# Shaping a nanobody interface against alkyl sulfatase

The target is a bacterial alkyl sulfatase.

Target sequence: MGGEQEAIKKAQADFDKGNYRWVAEVLKHVVFANPESGKGKALLADAYEQMGYQAESGPWRSVYLQGAYELRNGTPSAGGTNVASPDIIKNMPPEMLFDYLAMRILPEKAAGKAFVMNLNFTDLDEKYSLYVENSVLNHTTKIAEKPDVALVLTKATLDDVQLGNITLEKAIADGQIKLDGNPQVLKDFVGMLDNFNFWFNIVTP

Starting nanobody, numbered sequentially along the chain: QLQLVESGGGLVQAGGSMRLSCAASRNIKLLVMGWHRQAPGKQRELVAKIYFDSTEYADSVKGRFTISRDNTKNTVYLQMNSLKVEDTAVYYCAAAGFLFPPPYWGQGTQVTVSS

A model of the two together, with the target as the first chain:
């Protein structure tokens, strides 16, 4: 009980400073451990709401605001918003995708794992390093010199993989994705994500 | 649209075995596939998932249940051995993309384990 209450207290302080992404990172652990945490759910919803207000694209704003709505009100019985639509995936720039993925990290699956992935999106002329450490995903444009895995691809190709139009293995075999380093890192990354509990199901199991 | 249809449920005695199948309407090689279950009065819980060549299991079923898939038939299986009364639940097949989008769910199949 002290652990949950202390985490919520610290998250509230971080929220008051405007660190909304960090608040969401901390509180997803609290709500996962105790789905009945009313205070944890409320603060998590508030953090998603603020992230939604800061989103620059309509589909992306809708994802965050839907998450906040469902934390407060429960998941609709039927699919209202099609958050899996090709339009949302194609309109999600890399930084927003990485923020979304950070929210989906399962702390217990990520515990004790650390790695760095470099991504070069040649169609966007954008490069990123993704760091996973202490059950947190962070991204930066300051590129790591010794990543555990490096991918050269187009964002369009990544979207095709996400939409199921091509497998990752096929994209690599066909040369659409150039992979250097340890491919096990990619499998580990997929394994630590909440694959089946989207925003709507994080707090309503 | 992806459709998932579970089959293979029914009544089985404790200690027995049962195999569930989940037929998908399109290629499943690209997906994270999983089995969830929901017992009466309880929350839905992940039982097993399979992605790439990796499998993961809930602690309560490790060593007794095996998830597998046949990509040529677009079918996922859950082999359930040494069944216990507490395994009684509606079992749901689920599919999700590796990173995004949200999951698709089947309608569920009842598994009842009698003592």

All structures and binding changes described here come from computation, and none has been measured.

## CDR2 and the tip of CDR3

The first mutant, F52G in CDR2, scores below the starting design. Binder F52 lies against target L168, K187 and V190, and with glycine there the nanobody cannot be placed reliably. Removing the ring probably uncovers this largely nonpolar patch.

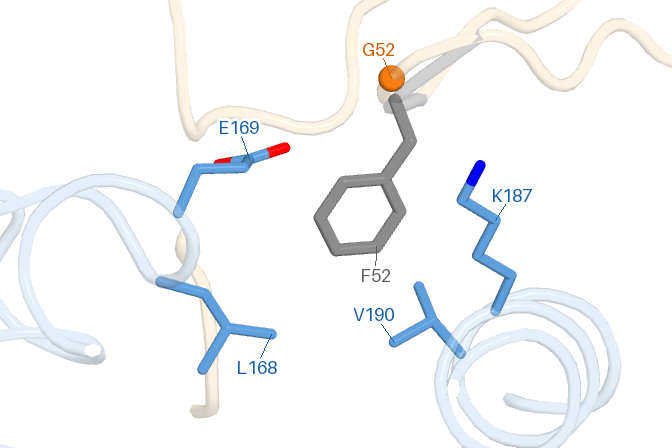
F52G is overlaid on the baseline pose, with the old side chain in gray, the new residue in orange and target L168, E169, K187 and V190 in blue. The close-ups each come from a single predicted structure, whose polar contacts are dashed; the text follows the consensus of the predictions, so the two can differ.

F100Y, in CDR3, is predicted to be beneficial and becomes the baseline. The phenylalanine touches target V83, A84, I88, I89, M92, Y100 and F198. The tyrosine keeps target I89, M92 and Y100, adds L97 and Q162, and hydrogen-bonds to D159, while its backbone bonds to Q162. The site appears to reward a side chain that can reach polar partners.

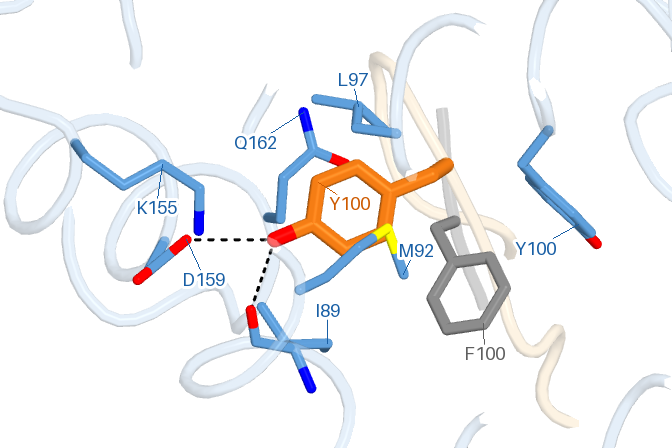
F100Y is shown with target I89, M92, L97, Y100, K155, D159 and Q162.

Two residues along, P102L is predicted to be neutral and is not kept. Proline only grazes target A84, whereas leucine reaches target V83, A84 and Y100. Neighboring binder residues both gain and lose contacts, which may offset the extra packing.

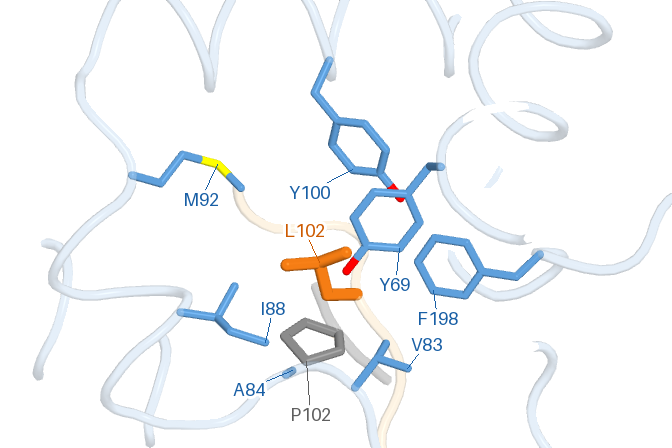
P102L is shown with target V83, A84, I88, M92, Y100 and F198.

## CDR1 and its neighboring loops

The CDR1 mutant V32Y is expected to be a much weaker binder. The valine rests on target N195 and F196, and the mutant has no dependable binding pose. A tyrosine ring is probably too large for this space.

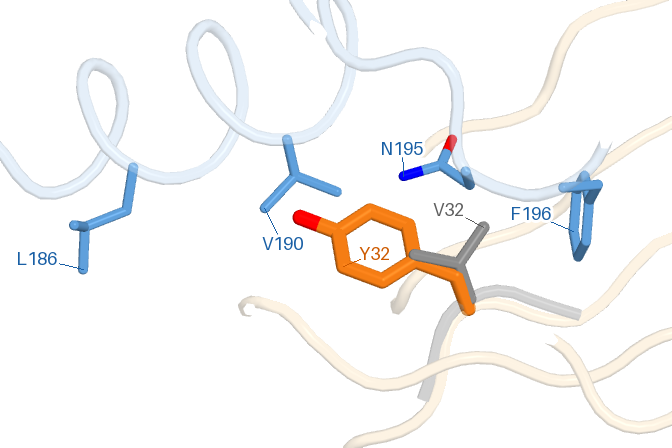
V32Y is overlaid on the baseline pose beside target L186, V190, N195 and F196.

With P101W in CDR3, predicted affinity is lower. Proline contacts target Y100 and R104, but tryptophan lies against target A84 and I89 instead. The loop may depend on the original contacts or on proline's restricted backbone.

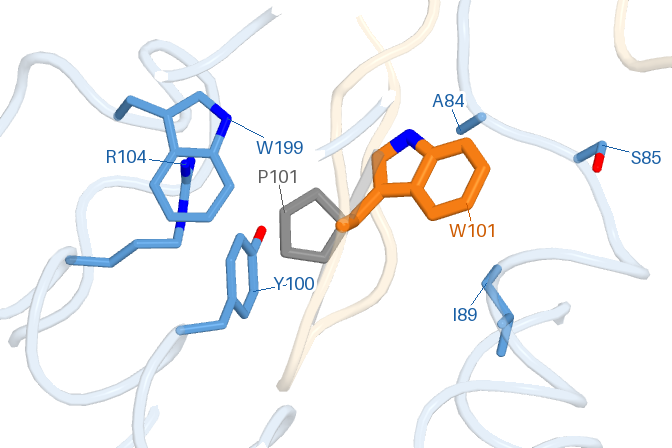
P101W is shown with target A84, I89, Y100 and R104.

L30Y, in CDR1, scores below the baseline. Tyrosine retains leucine's packing against target T167 and L168 and also reaches E169, so the contacts alone do not explain the loss.

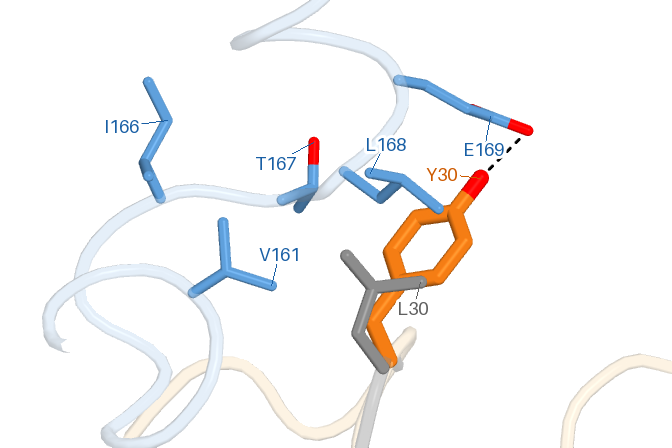
L30Y is shown with target T167, L168 and E169.

The CDR2 mutation E56S is predicted to be strongly deleterious. Binder E56 forms a salt bridge with target K109, and the serine mutant cannot be positioned with confidence. Short and uncharged, serine is unlikely to replace that pairing.

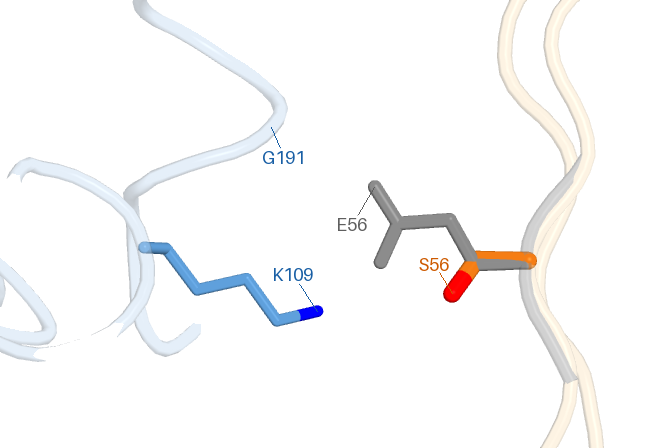
E56S is overlaid on the baseline pose beside target K109 and G191.

The double mutant L30N and P102F is expected to be a stronger binder, and both mutations enter the baseline. In CDR1, asparagine keeps leucine's contacts with target T167 and L168 and adds a hydrogen bond to the L168 backbone. In CDR3, phenylalanine turns a glancing contact with target A84 into packing against target A84, I88, M92, Y100 and F198. Either change could help, and this mutant cannot separate them.

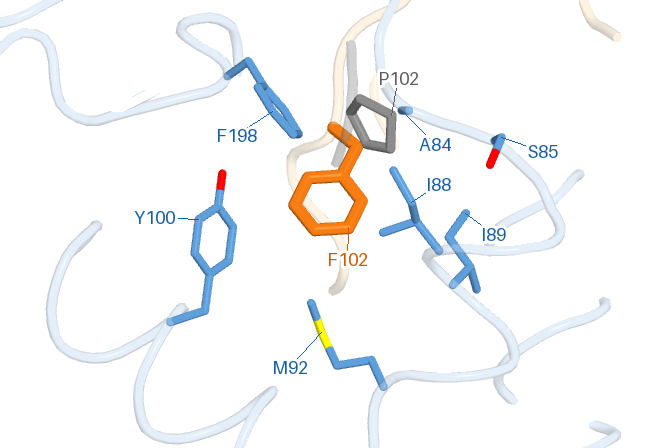
P102F is shown with target A84, I88, M92, Y100 and F198.

## Polar and nonpolar contacts across the loops

Combining K49N in CDR2 with L99Y in CDR3 gives much lower predicted affinity. Binder residue 49 still touches target F196 but loses its hydrogen bond to N195. Binder L99 contacts target F189 and bonds through its backbone to Q162, whereas tyrosine only brushes Q162 and L186. The nanobody shifts, and its N30 loses hold of target L168. Neither mutation can be blamed individually.

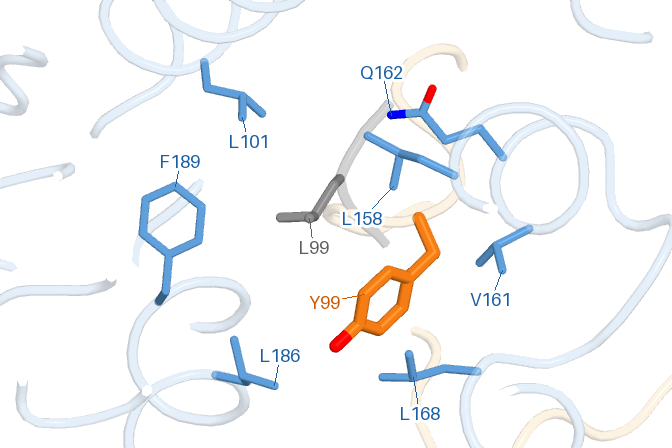
L99Y is shown with target L101, L158, Q162, L186 and F189.

F52D, in CDR2, scores below the baseline. Aspartate trades the ring's packing against target K187 and V190 for a salt bridge with K187, and binder Y51 loses contact with target G191. Together with F52G, this suggests that nonpolar bulk matters more here than a complementary charge.

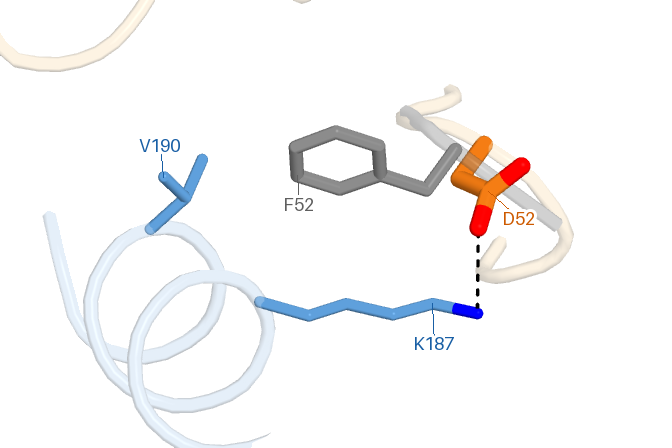
F52D is shown with target K187 and V190.

For Y100Q in the binder's CDR3, predicted affinity is higher, and the mutation is carried forward. Glutamine keeps the hydrogen bond to target D159 and the packing against L97 and Q162. It gives up tyrosine's contacts with target I89, M92 and L158 and the bonds to K155 and Q162. These losses do not explain the gain, although a slimmer polar side chain may be easier to accommodate.

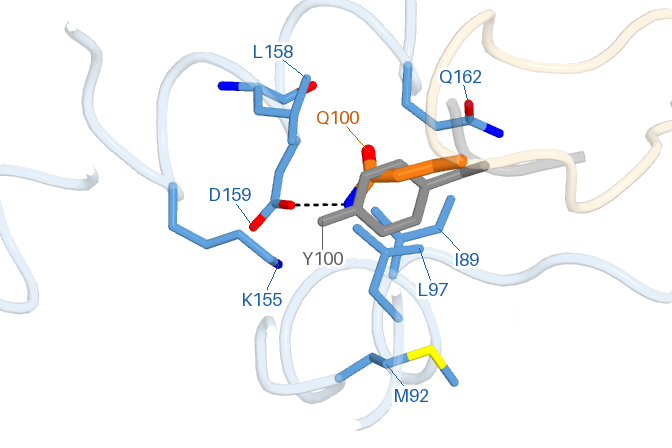
Y100Q is shown with target I89, M92, L97, K155, L158, D159 and Q162.

The CDR1 mutant K29Y scores far below this baseline. Lysine lies against target T167 and forms a salt bridge with E169, while tyrosine merely touches E169. Binder R26 also loses its hydrogen bond to target N165, so the positive charge may help to position the whole loop.

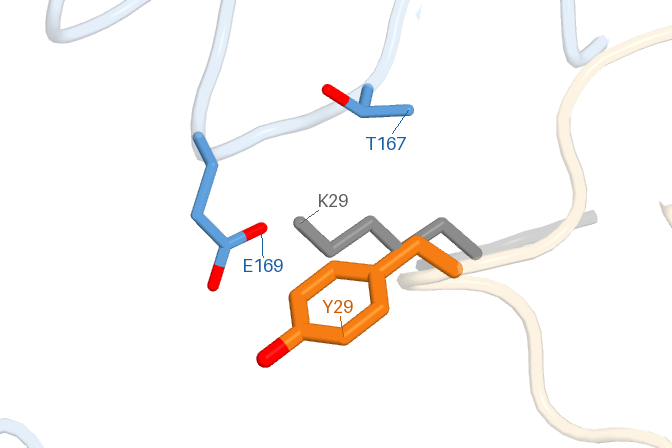
K29Y is shown with target T167 and E169.

## The base of CDR3

A94M, at the start of CDR3, is predicted to be beneficial and joins the baseline. Both alanine and methionine contact target F196, but the longer, flexible side chain may fit the ring more closely. The surroundings also adjust: binder V32 moves from target N195 and F196 to V190, binder L46 gains target N195, and binder F52 gains target L186. Part of the benefit may therefore be indirect.

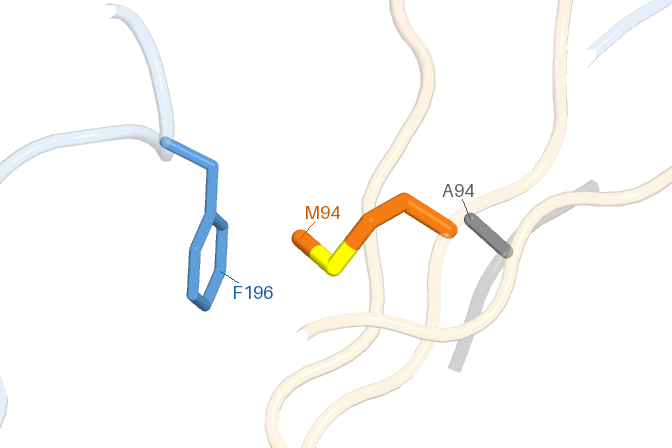
A94M is shown with target F196.

At the other end of CDR3, Y104E is expected to make a much weaker binder. Glutamate exchanges tyrosine's packing against target A84 for a hydrogen bond to N82, and binder R26 and N27 lose their contacts with target G164. The new bond appears to be poor compensation.

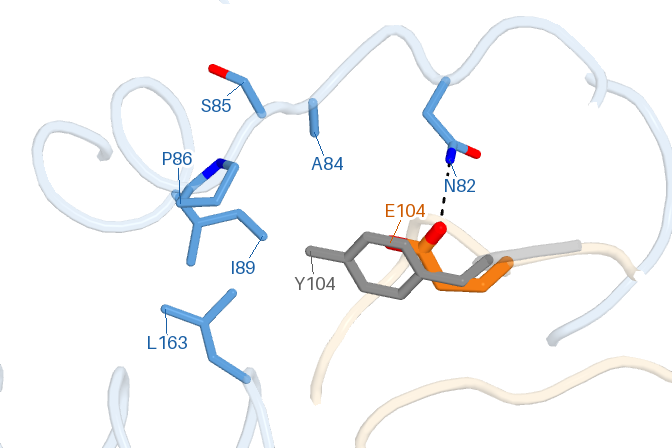
Y104E is shown with target N82, A84, S85 and P86.

Y104G, at the same position, scores below the baseline. Glycine loses target A84 and scarcely reaches N82, and the backbone of binder W105 no longer bonds to target N82. Both substitutions point to a useful role for the ring, and the larger penalty for glutamate suggests an added cost of negative charge.

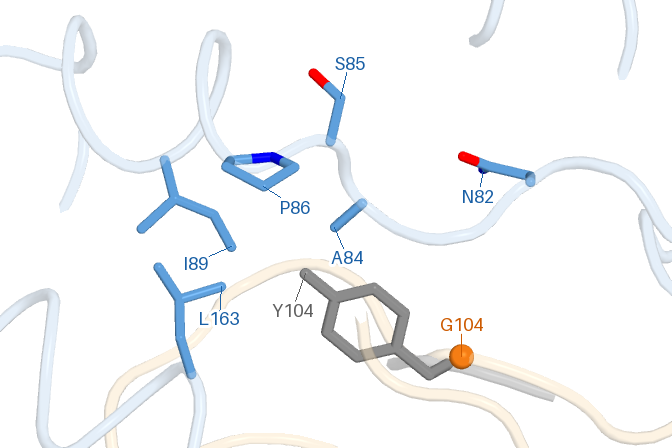
Y104G is shown with target N82, A84, S85 and P86.

## The CDR3 tip and the charged edge of CDR2

Q100F restores the starting residue in CDR3 and is predicted to be deleterious. In the current baseline, glutamine touches target I89 and Q162, and a backbone hydrogen bond links it to target R104. Phenylalanine adds target L97 and switches that bond to Q162, while binder L99 loses target L101 and binder P101 loses target M92. All the comparisons at this position are consistent with a preference for a polar tip.

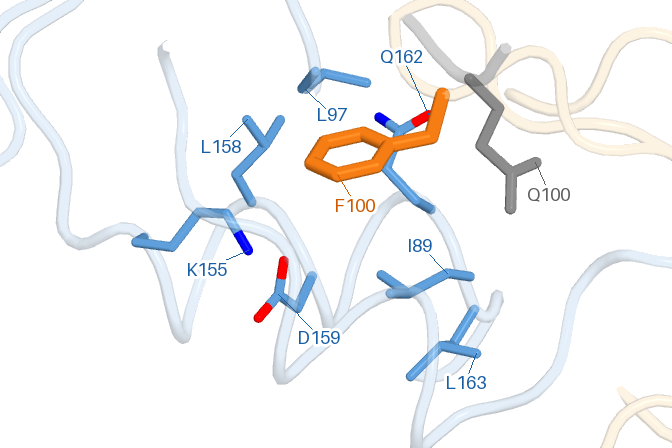
Q100F is shown with target I89, L97, D159 and Q162.

With E56A in CDR2, predicted affinity is much lower. The salt bridge to target K109 disappears, and alanine finds no lasting partner. The nanobody shifts, separating its R26 and N27 from target G164 and N165. As with serine, the likely cause is the loss of an anchoring charge pair.

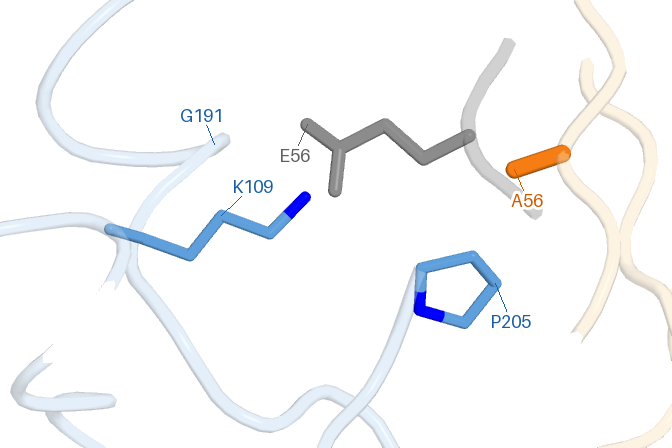
E56A is shown with target K109, G191 and P205.

The CDR3 reversion F102P scores far below the baseline. Phenylalanine spans target A84, I88, M92 and Y100, whereas proline reaches only V83 and A84, and CDR1 loses contacts with target G164. Because binder N30 stays in place, this mutant isolates the value of binder F102 in this background. Leucine's earlier neutral result suggests that the patch favors a broad aromatic ring.

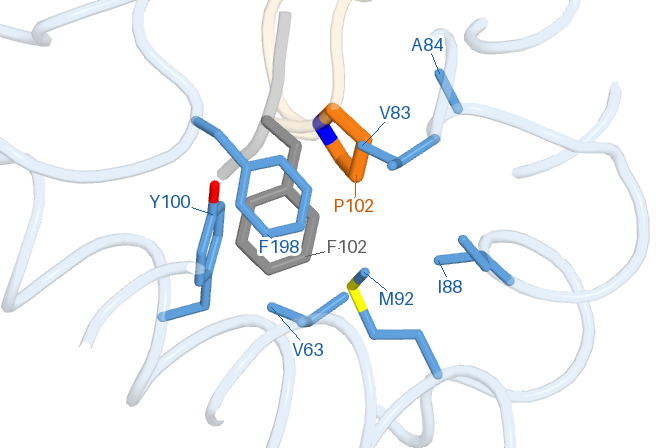
F102P is shown with target V83, A84, I88, M92 and Y100.

## The interface as a whole

The best design carries L30N, A94M, F100Q and P102F. Its predicted affinity is far higher than that of the starting nanobody, and its interface is modelled with confidence.

Final sequence: QLQLVESGGGLVQAGGSMRLSCAASRNIKNLVMGWHRQAPGKQRELVAKIYFDSTEYADSVKGRFTISRDNTKNTVYLQMNSLKVEDTAVYYCMAAGFLQPFPYWGQGTQVTVSS

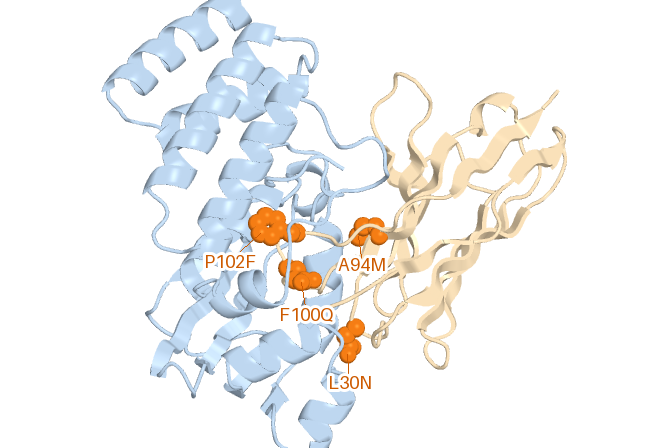
The final complex is shown with the target in pale blue, the binder in pale orange and the side chains that differ from the start as orange spheres.

In CDR3, the predictions favor an aromatic ring at binder position 102 against target A84, I88, M92 and Y100, methionine at 94 against target F196, and tyrosine at 104 beside target A84. Binder position 100 does best with polar glutamine, and 101 with proline. Binder F52 supplies further nonpolar bulk beside target L186 and K187.

Among charged residues, the predictions favor glutamate at binder position 56, opposite target K109, and lysine at 29, near target E169. Binder N30, K49 and L99 all make hydrogen bonds in the final model, but their individual contributions remain unresolved.

The changes to avoid in the binder are removing the charges at 29 and 56, stripping the rings from 52, 102 or 104, and pairing K49N with L99Y. Large aromatic residues are also disfavored at binder positions 30, 32 and 101, even where they make new contacts.